# Nanobody replacements against a clostridial ClpX-type ZB domain

The target is a ClpX-type ZB domain-containing protein from Clostridia, possibly a single domain of it.

Target sequence: MPHCKKCGRPLEPIEIALTKKLINRASTEYMCLTCLSDFFKVSEQLLLDKAEEFRKQGCGLFTSFPQ

Starting nanobody, numbered sequentially along the chain: QVQLVESGGGLVQAGGSLRLSCAASGSTSRLYSMGWYRQAPGKQREVVATSIINLLTNYADSVKGRFTISRDNDKNTVDLQMNNLKPEDTADYYCRAEEFRGIFTSEEYWGQGTQVTVSS

A model of the two together, with the target as the first chain:
Amino acid sequence: MPHCKKCGRPLEPIEIALTKKLINRASTEYMCLTCLSDFFKVSEQLLLDKAEEFRKQGCGLFTSFPQ
Amino acid sequence: QVQLVESGGGLVQAGGSLRLSCAASGSTSRLYSMGWYRQAPGKQREVVATSIINLLTNYADSVKGRFTISRDNDKNTVDLQMNNLKPEDTADYYCRAEEFRGIFTSEEYWGQGTQVTVSS
């Protein structure tokens, strides 16, 4: 079970995908949605909305998540 | 080290337009975020628009539909096109950039600001 590098909580697949998409596709370290929100200084909802946009655009990182 | 220089501020009548530009120089290869903040007299500094890695664009609700941020990574510039300006847009406008320092840490840089005054 991967955990957030910053706060240590367990990660959902969308959080791993967002880290890979927004920071580094090859990363083996990830942040949770809250820590990504703090890092980029955007709302969690904006990140979730963007993940859905990436999924609709066909990005393979996001193709298997429940909405 | 990164230096940010803003330009394009000035006095404009309500309904008018201005284009702000910010140029980054120095060690710019790790910049991932560039954007604009503003501070009106007696108010706290607030985000106006940010462009993050050219994938995320965020706007304050008060400027959506009127302001457009655009970024040129080849020139290391970020511009803010401000249309349909209103007196409440009057503020000092600051360019901000963020640089990756580690996988999940960053350093921020600020310009000195450019004044925008919108008269009624």

All structures and outcomes here are computed, with no measurement of affinity behind them.

## Step 1: position 56

The replacement p.Leu56Phe, in the binder's CDR2, leaves the modelled interaction about level with that of the parent, the best design so far. An aromatic ring offers more nonpolar surface than leucine, but neither version docks reliably, so we cannot say what it would touch. The starting design remains the parent.

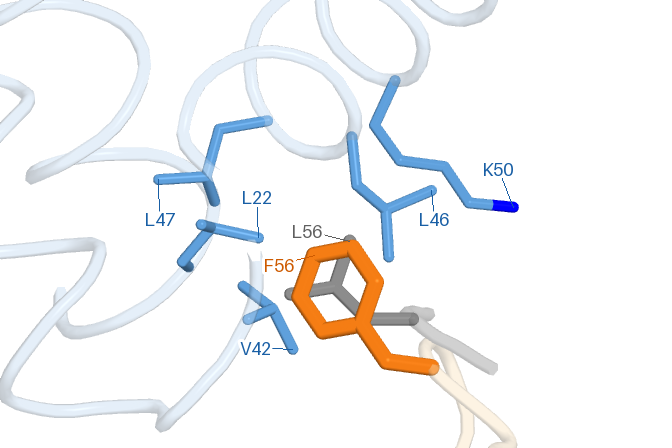
The p.Leu56Phe replacement with target Leu22, Val42, Leu46, Leu47 and Lys50; in close-ups the old side chain is gray, the new one orange and target residues blue. These views use one predicted model apiece and draw its polar contacts as dashes; the text counts only contacts that most of the models share.

## Step 2: position 52

With p.Ile52Arg in CDR2, the modelled interaction gets weaker, and the parent stays. A branched hydrocarbon gives way to a long, positively charged side chain that needs water or polar partners. That may be unwelcome here, but there is no dependable pose to confirm it.

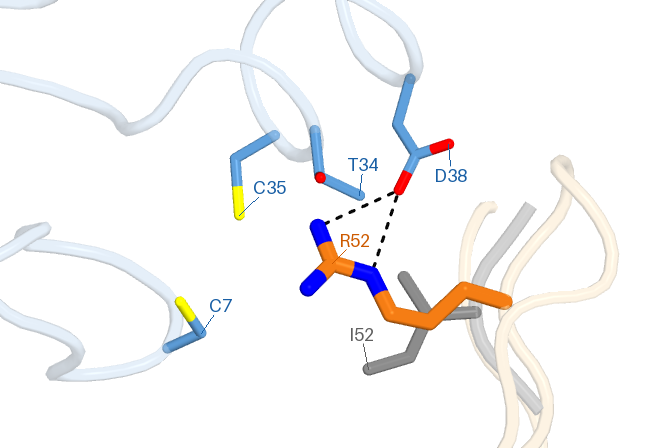
The p.Ile52Arg replacement, with the old binder laid onto the new pose, and target Cys7, Thr34, Cys35 and Asp38.

## Step 3: position 105

In CDR3, p.Thr105Val makes no appreciable difference to the score and is set aside. Valine keeps threonine's shape while exchanging its hydroxyl for a methyl group. The binder's placement is uncertain with either residue.

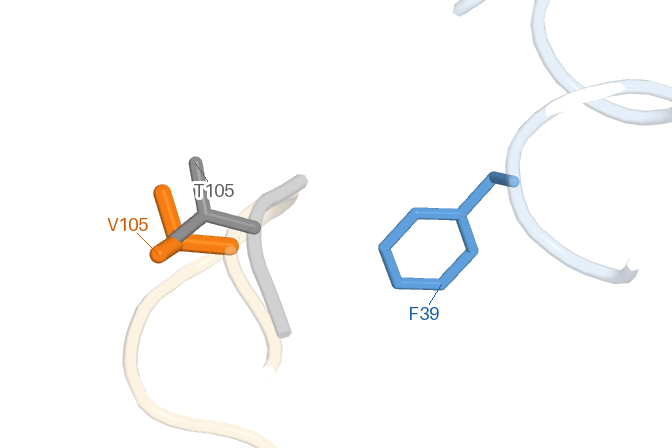
The p.Thr105Val replacement beside target Phe39.

## Step 4: position 105

The replacement p.Thr105Gln scores much like the parent, which is retained. Glutamine reaches farther and can both donate and accept hydrogen bonds, yet no settled binding mode emerges.

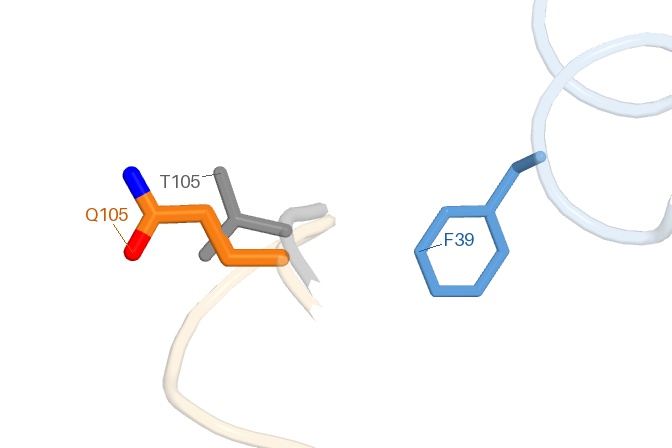
Target Phe39 and the binder's p.Thr105Gln replacement.

## Step 5: position 57

After p.Thr57Val in CDR2, the modelled interaction is essentially unchanged, and threonine stays. Losing the hydroxyl has no evident cost or benefit while the docking remains unresolved.

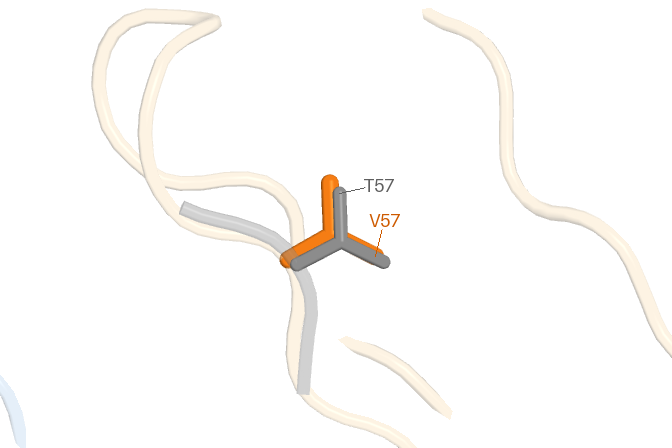
The p.Thr57Val replacement, with no target residue near enough to draw.

## Step 6: position 55

The CDR2 replacement p.Leu55Glu comes out roughly even with the parent and is not kept. Trading a hydrophobic side chain for a carboxylate is a substantial chemical change, but neither residue has contacts we can trust.

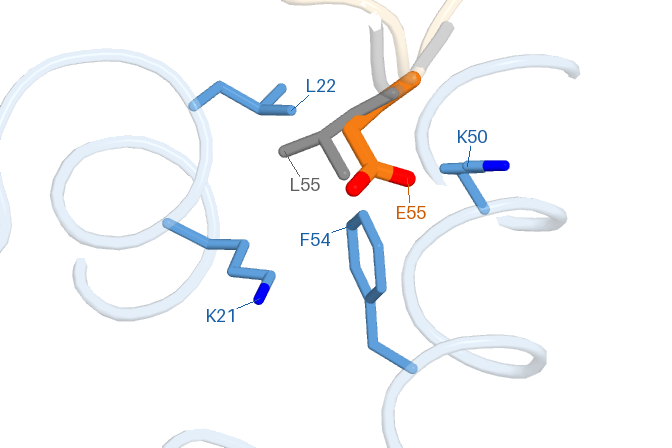
The p.Leu55Glu replacement with target Lys21, Leu22, Lys50 and Phe54.

## Step 7: position 105

With p.Thr105Ser, the score stays about where it is, as does the parent. Serine keeps the hydroxyl and drops the methyl. Nonpolar, longer and smaller side chains have now all left this CDR3 position indifferent and the pose undefined.

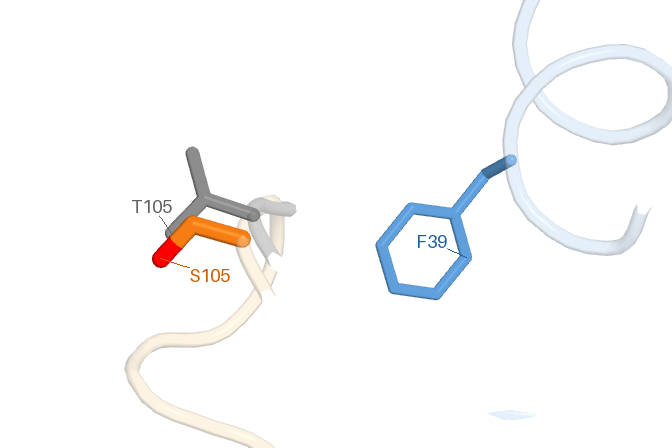
The p.Thr105Ser replacement next to target Phe39.

## Step 8: position 100

The CDR3 replacement p.Phe100Tyr is inferior by the score, so phenylalanine remains. The only addition is a hydroxyl at the ring's tip. Burying it without a partner would be costly, though that is conjecture without a reliable complex.

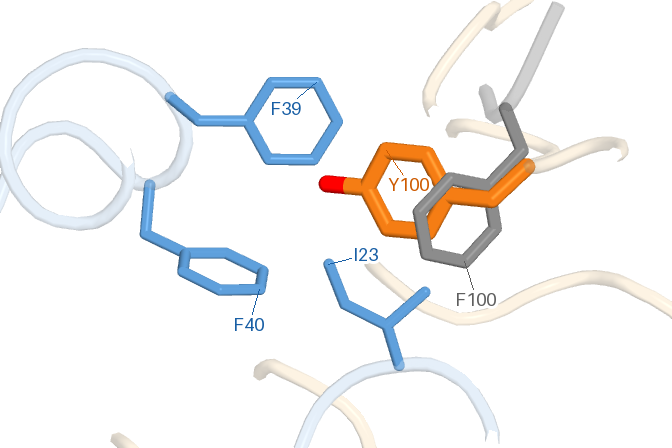
The p.Phe100Tyr replacement with target Ile23, Phe39 and Phe40.

## Step 9: positions 32, 55 and 96

Under p.Tyr32Trp/p.Leu55Ala/p.Arg96Tyr, the modelled interaction gets weaker, and the set is discarded. It enlarges a CDR1 ring, trims a CDR2 side chain and removes a positive charge from CDR3. With three simultaneous changes and no trustworthy pose, we cannot single out a cause.

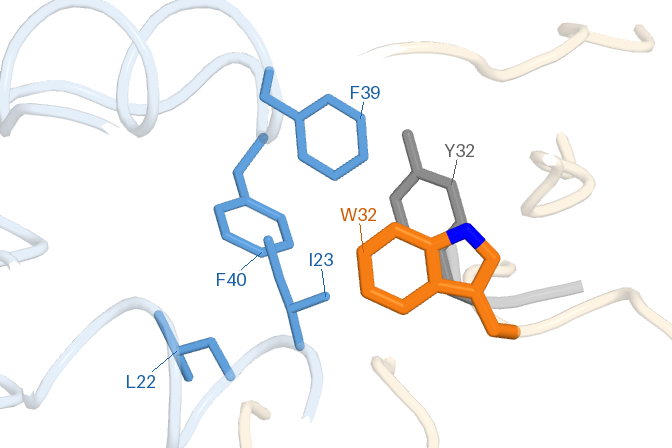
The p.Tyr32Trp replacement with target Leu22, Ile23, Phe39 and Phe40.

## Step 10: positions 56, 100 and 104

The combination p.Leu56Ile/p.Phe100Tyr/p.Phe104Leu is inferior to the parent by the score and is dropped. Tyr100 is unfavorable alone in step 8, so it plausibly contributes. The altered branching at CDR2 position 56 and the lost ring at CDR3 position 104 cannot be judged separately, and the docking is still uncertain.

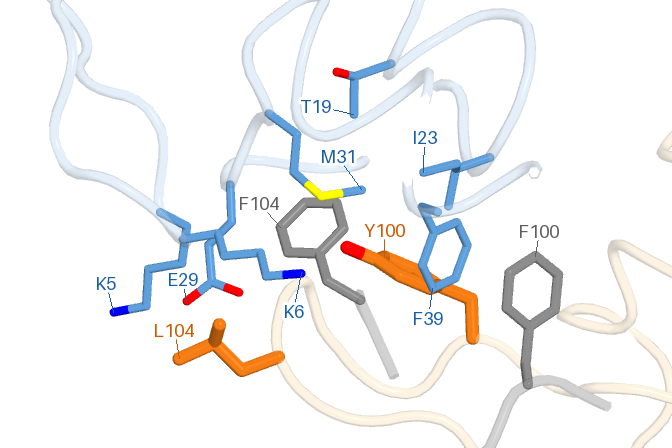
The p.Phe104Leu/p.Phe100Tyr replacements with target Lys5, Lys6, Thr19, Ile23, Glu29, Met31 and Phe39.

## Step 11: positions 96, 104 and 106

With p.Arg96Lys/p.Phe104Trp/p.Ser106Val, all in CDR3, the modelled interaction weakens and the parent stands. The positive charge is preserved, while the other two positions gain bulk. Crowding is conceivable, but no credible pose is available to explain the decline.

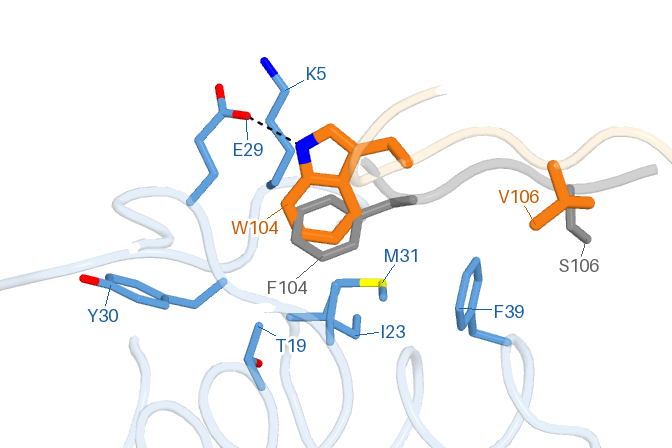
The p.Phe104Trp/p.Ser106Val replacements with target Lys5, Thr19, Ile23, Glu29, Tyr30, Met31 and Phe39.

## Step 12: position 55

The replacement p.Leu55Gly has little effect on the score and is not carried forward. Glycine removes the side chain and frees the CDR2 backbone. As with glutamate, the binder remains without a defined placement, so this says little about a docked interface.

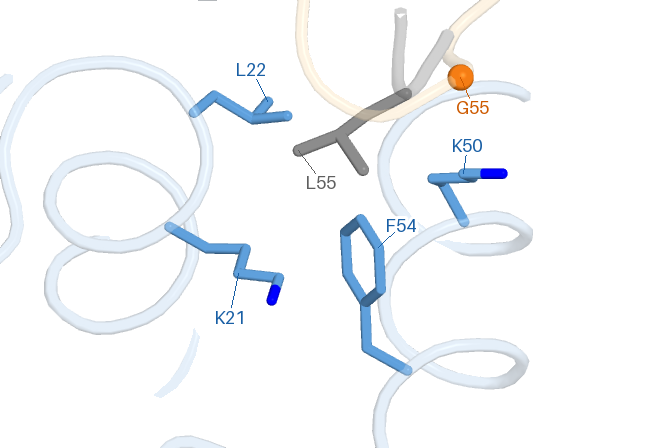
The p.Leu55Gly replacement with target Lys21, Leu22, Lys50 and Phe54.

## Step 13: positions 53, 101 and 103

With p.Ile53Leu/p.Arg101Ser/p.Ile103Glu, the modelled interaction gets stronger, and this design becomes the parent. We now have a pose reliable enough to read. In CDR2, binder Leu53 rests against Leu22 on a target helix, a natural pairing of hydrocarbons. In CDR3, Glu103 forms a hydrogen bond to Ser27 in a target loop, which the former isoleucine side chain could not do, while Ser101 makes no consistent contact.

There is a possible cost, since Glu103 also lies near the target's negatively charged Glu29. Better packing, the hydrogen bond and removal of the bulky arginine could each contribute, and the gain belongs to the three replacements together.

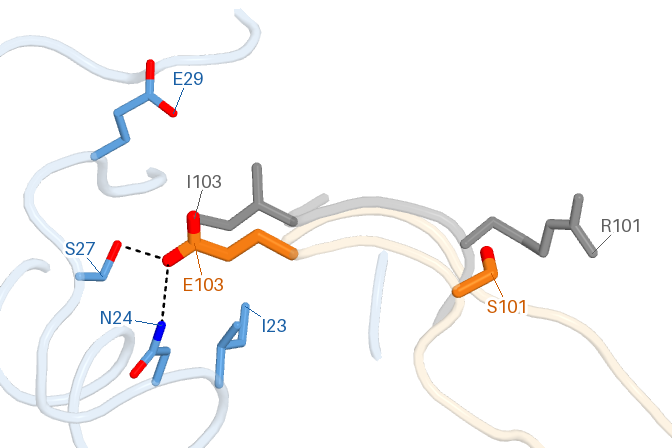
The p.Ile103Glu/p.Arg101Ser replacements with target Ile23, Asn24, Ser27 and Glu29.

## Step 14: position 32

The CDR1 replacement p.Tyr32His is superior by the score and joins the parent. Tyrosine lies against the target's helical Phe39 and Phe40, and histidine keeps both partners with a smaller ring. The new contact is elsewhere: binder Leu53 now also reaches target Phe40. My inference is that the compact imidazole preserves ring packing while letting CDR2 settle closer to this aromatic patch.

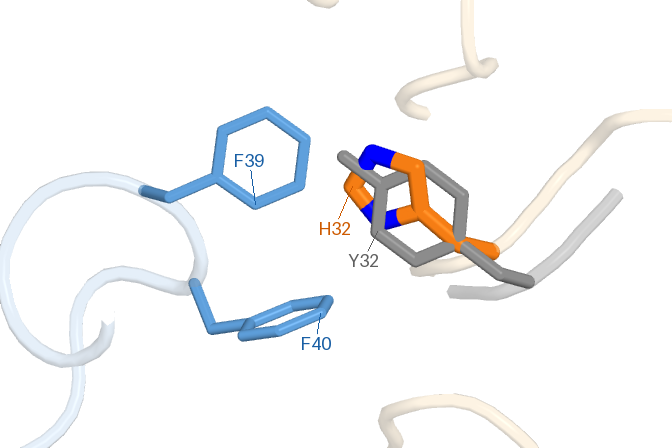
The p.Tyr32His replacement with target Phe39 and Phe40.

## Step 15: position 56

On this parent, p.Leu56Phe strengthens the modelled interaction and is kept. Leucine touches target Leu46 and Lys50; phenylalanine retains them and adds Val42 and Leu47. The broader ring seems to cover this mostly hydrophobic meeting of loop and helix more fully, and lysine's hydrocarbon stem can serve as a packing surface too.

The surroundings adjust. Binder Ile52 gains target Val42 and binder Phe100 gains target Phe40, while binder His32 loses Phe39 and binder Asn58 loses Val42. The same replacement is neutral in step 1, which suggests that the ring helps only once the rest of the binder holds it in place.

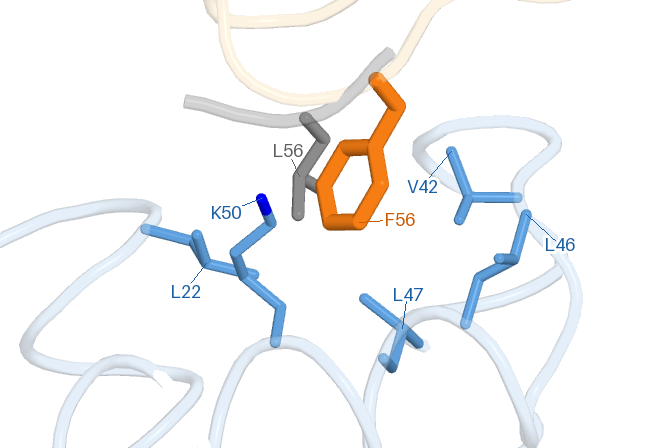
The p.Leu56Phe replacement with target Leu22, Val42, Leu46, Leu47 and Lys50.

## Step 16: position 56

With p.Phe56Tyr, the modelled interaction becomes far weaker, so the parent keeps phenylalanine. Tyrosine still meets target Val42 and Leu46 but loses Leu47 and Lys50. The neighboring binder Leu55 also loses both its backbone hydrogen bond with target Lys50 and its packing against Phe54.

The added hydroxyl probably finds neither room nor a polar partner on this patch, displacing the ring and the adjoining stretch of CDR2. That would explain how one oxygen costs contacts at two binder positions.

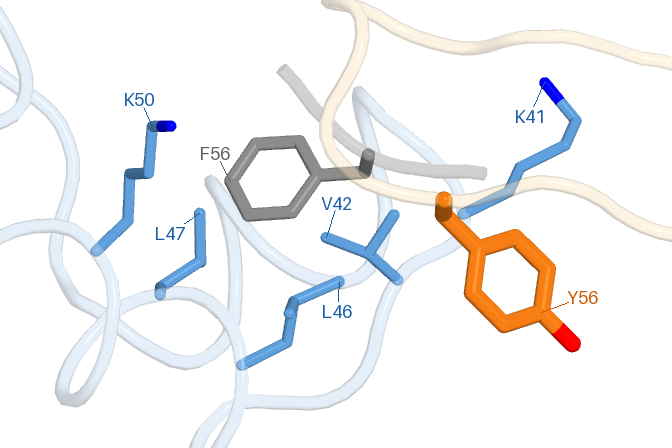
The p.Phe56Tyr replacement with target Lys41, Val42, Leu46, Leu47 and Lys50.

## Step 17: position 52

The CDR2 replacement p.Ile52Val is superior by the score and is adopted. Both side chains lie against target Phe40 and Val42, so the contacts do not explain the gain. Valine is one carbon smaller and may fit with less strain. A preference for a compact, nonpolar residue would also agree with arginine's result in step 2, although that parent has no settled pose.

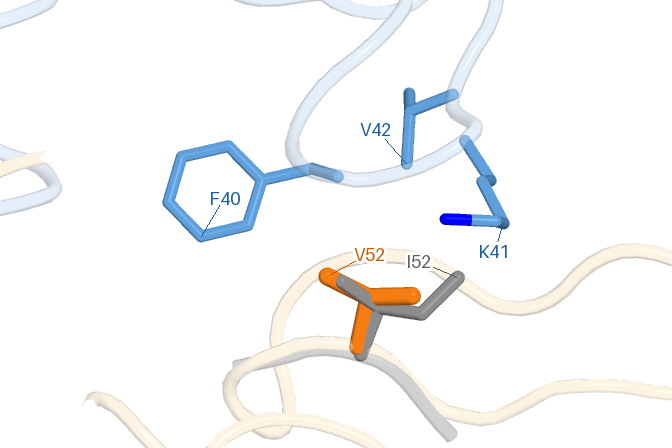
The p.Ile52Val replacement with target Phe40, Lys41 and Val42.

## The resulting design

The best design overall comes from step 17 and carries p.Tyr32His/p.Ile52Val/p.Ile53Leu/p.Leu56Phe/p.Arg101Ser/p.Ile103Glu. It is far superior to the start by the score, and its interface is predicted with confidence.

Final sequence: QVQLVESGGGLVQAGGSLRLSCAASGSTSRLHSMGWYRQAPGKQREVVATSVLNLFTNYADSVKGRFTISRDNDKNTVDLQMNNLKPEDTADYYCRAEEFSGEFTSEEYWGQGTQVTVSS

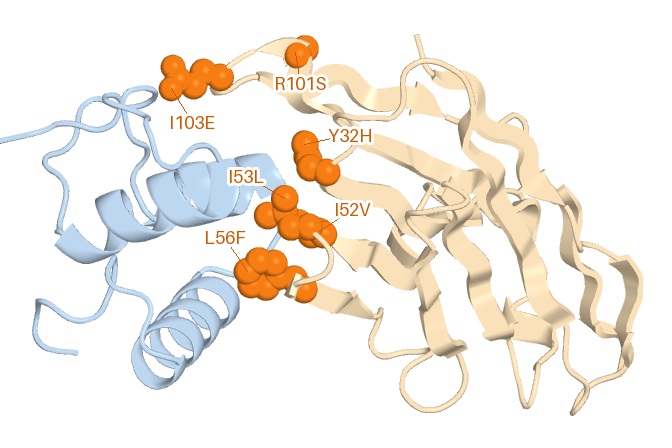
The whole final complex, with the target pale blue, the binder pale orange and side chains that differ from the start as orange spheres.

## What this target wants from a binder

The predictions favor close hydrophobic packing around target Phe40, which meets binder His32, Val52, Leu53 and Phe100. A small ring suits position 32 and a compact hydrocarbon suits position 52, while Leu53 extends the packing to target Leu22. Position 56 is best served by phenylalanine, covering target Val42, Leu46, Leu47 and Lys50. Beside it, binder Leu55 contacts target Phe54 and makes a backbone hydrogen bond with Lys50.

In CDR3, the modelled interface leans on two original phenylalanines. Phe100 also covers target Ile23 and Phe39, the latter shared with binder Ser106. Phe104 nestles among target Lys5, Thr19, Ile23, Glu29, Tyr30 and Met31, with a backbone hydrogen bond to Lys6. Two binder acids supply polar links: Glu98 forms a salt bridge with target Lys41, and Glu103 bonds to Ser27. Like charges remain close at binder Arg96 and target Lys41, and at binder Glu103 and target Glu29, though no single replacement tests whether they hurt.

Above all, the predictions argue against a hydroxyl on the ring at position 56. They also disfavor tyrosine at 100 and arginine at 52, with less certainty, because those results come from binders that do not dock reliably.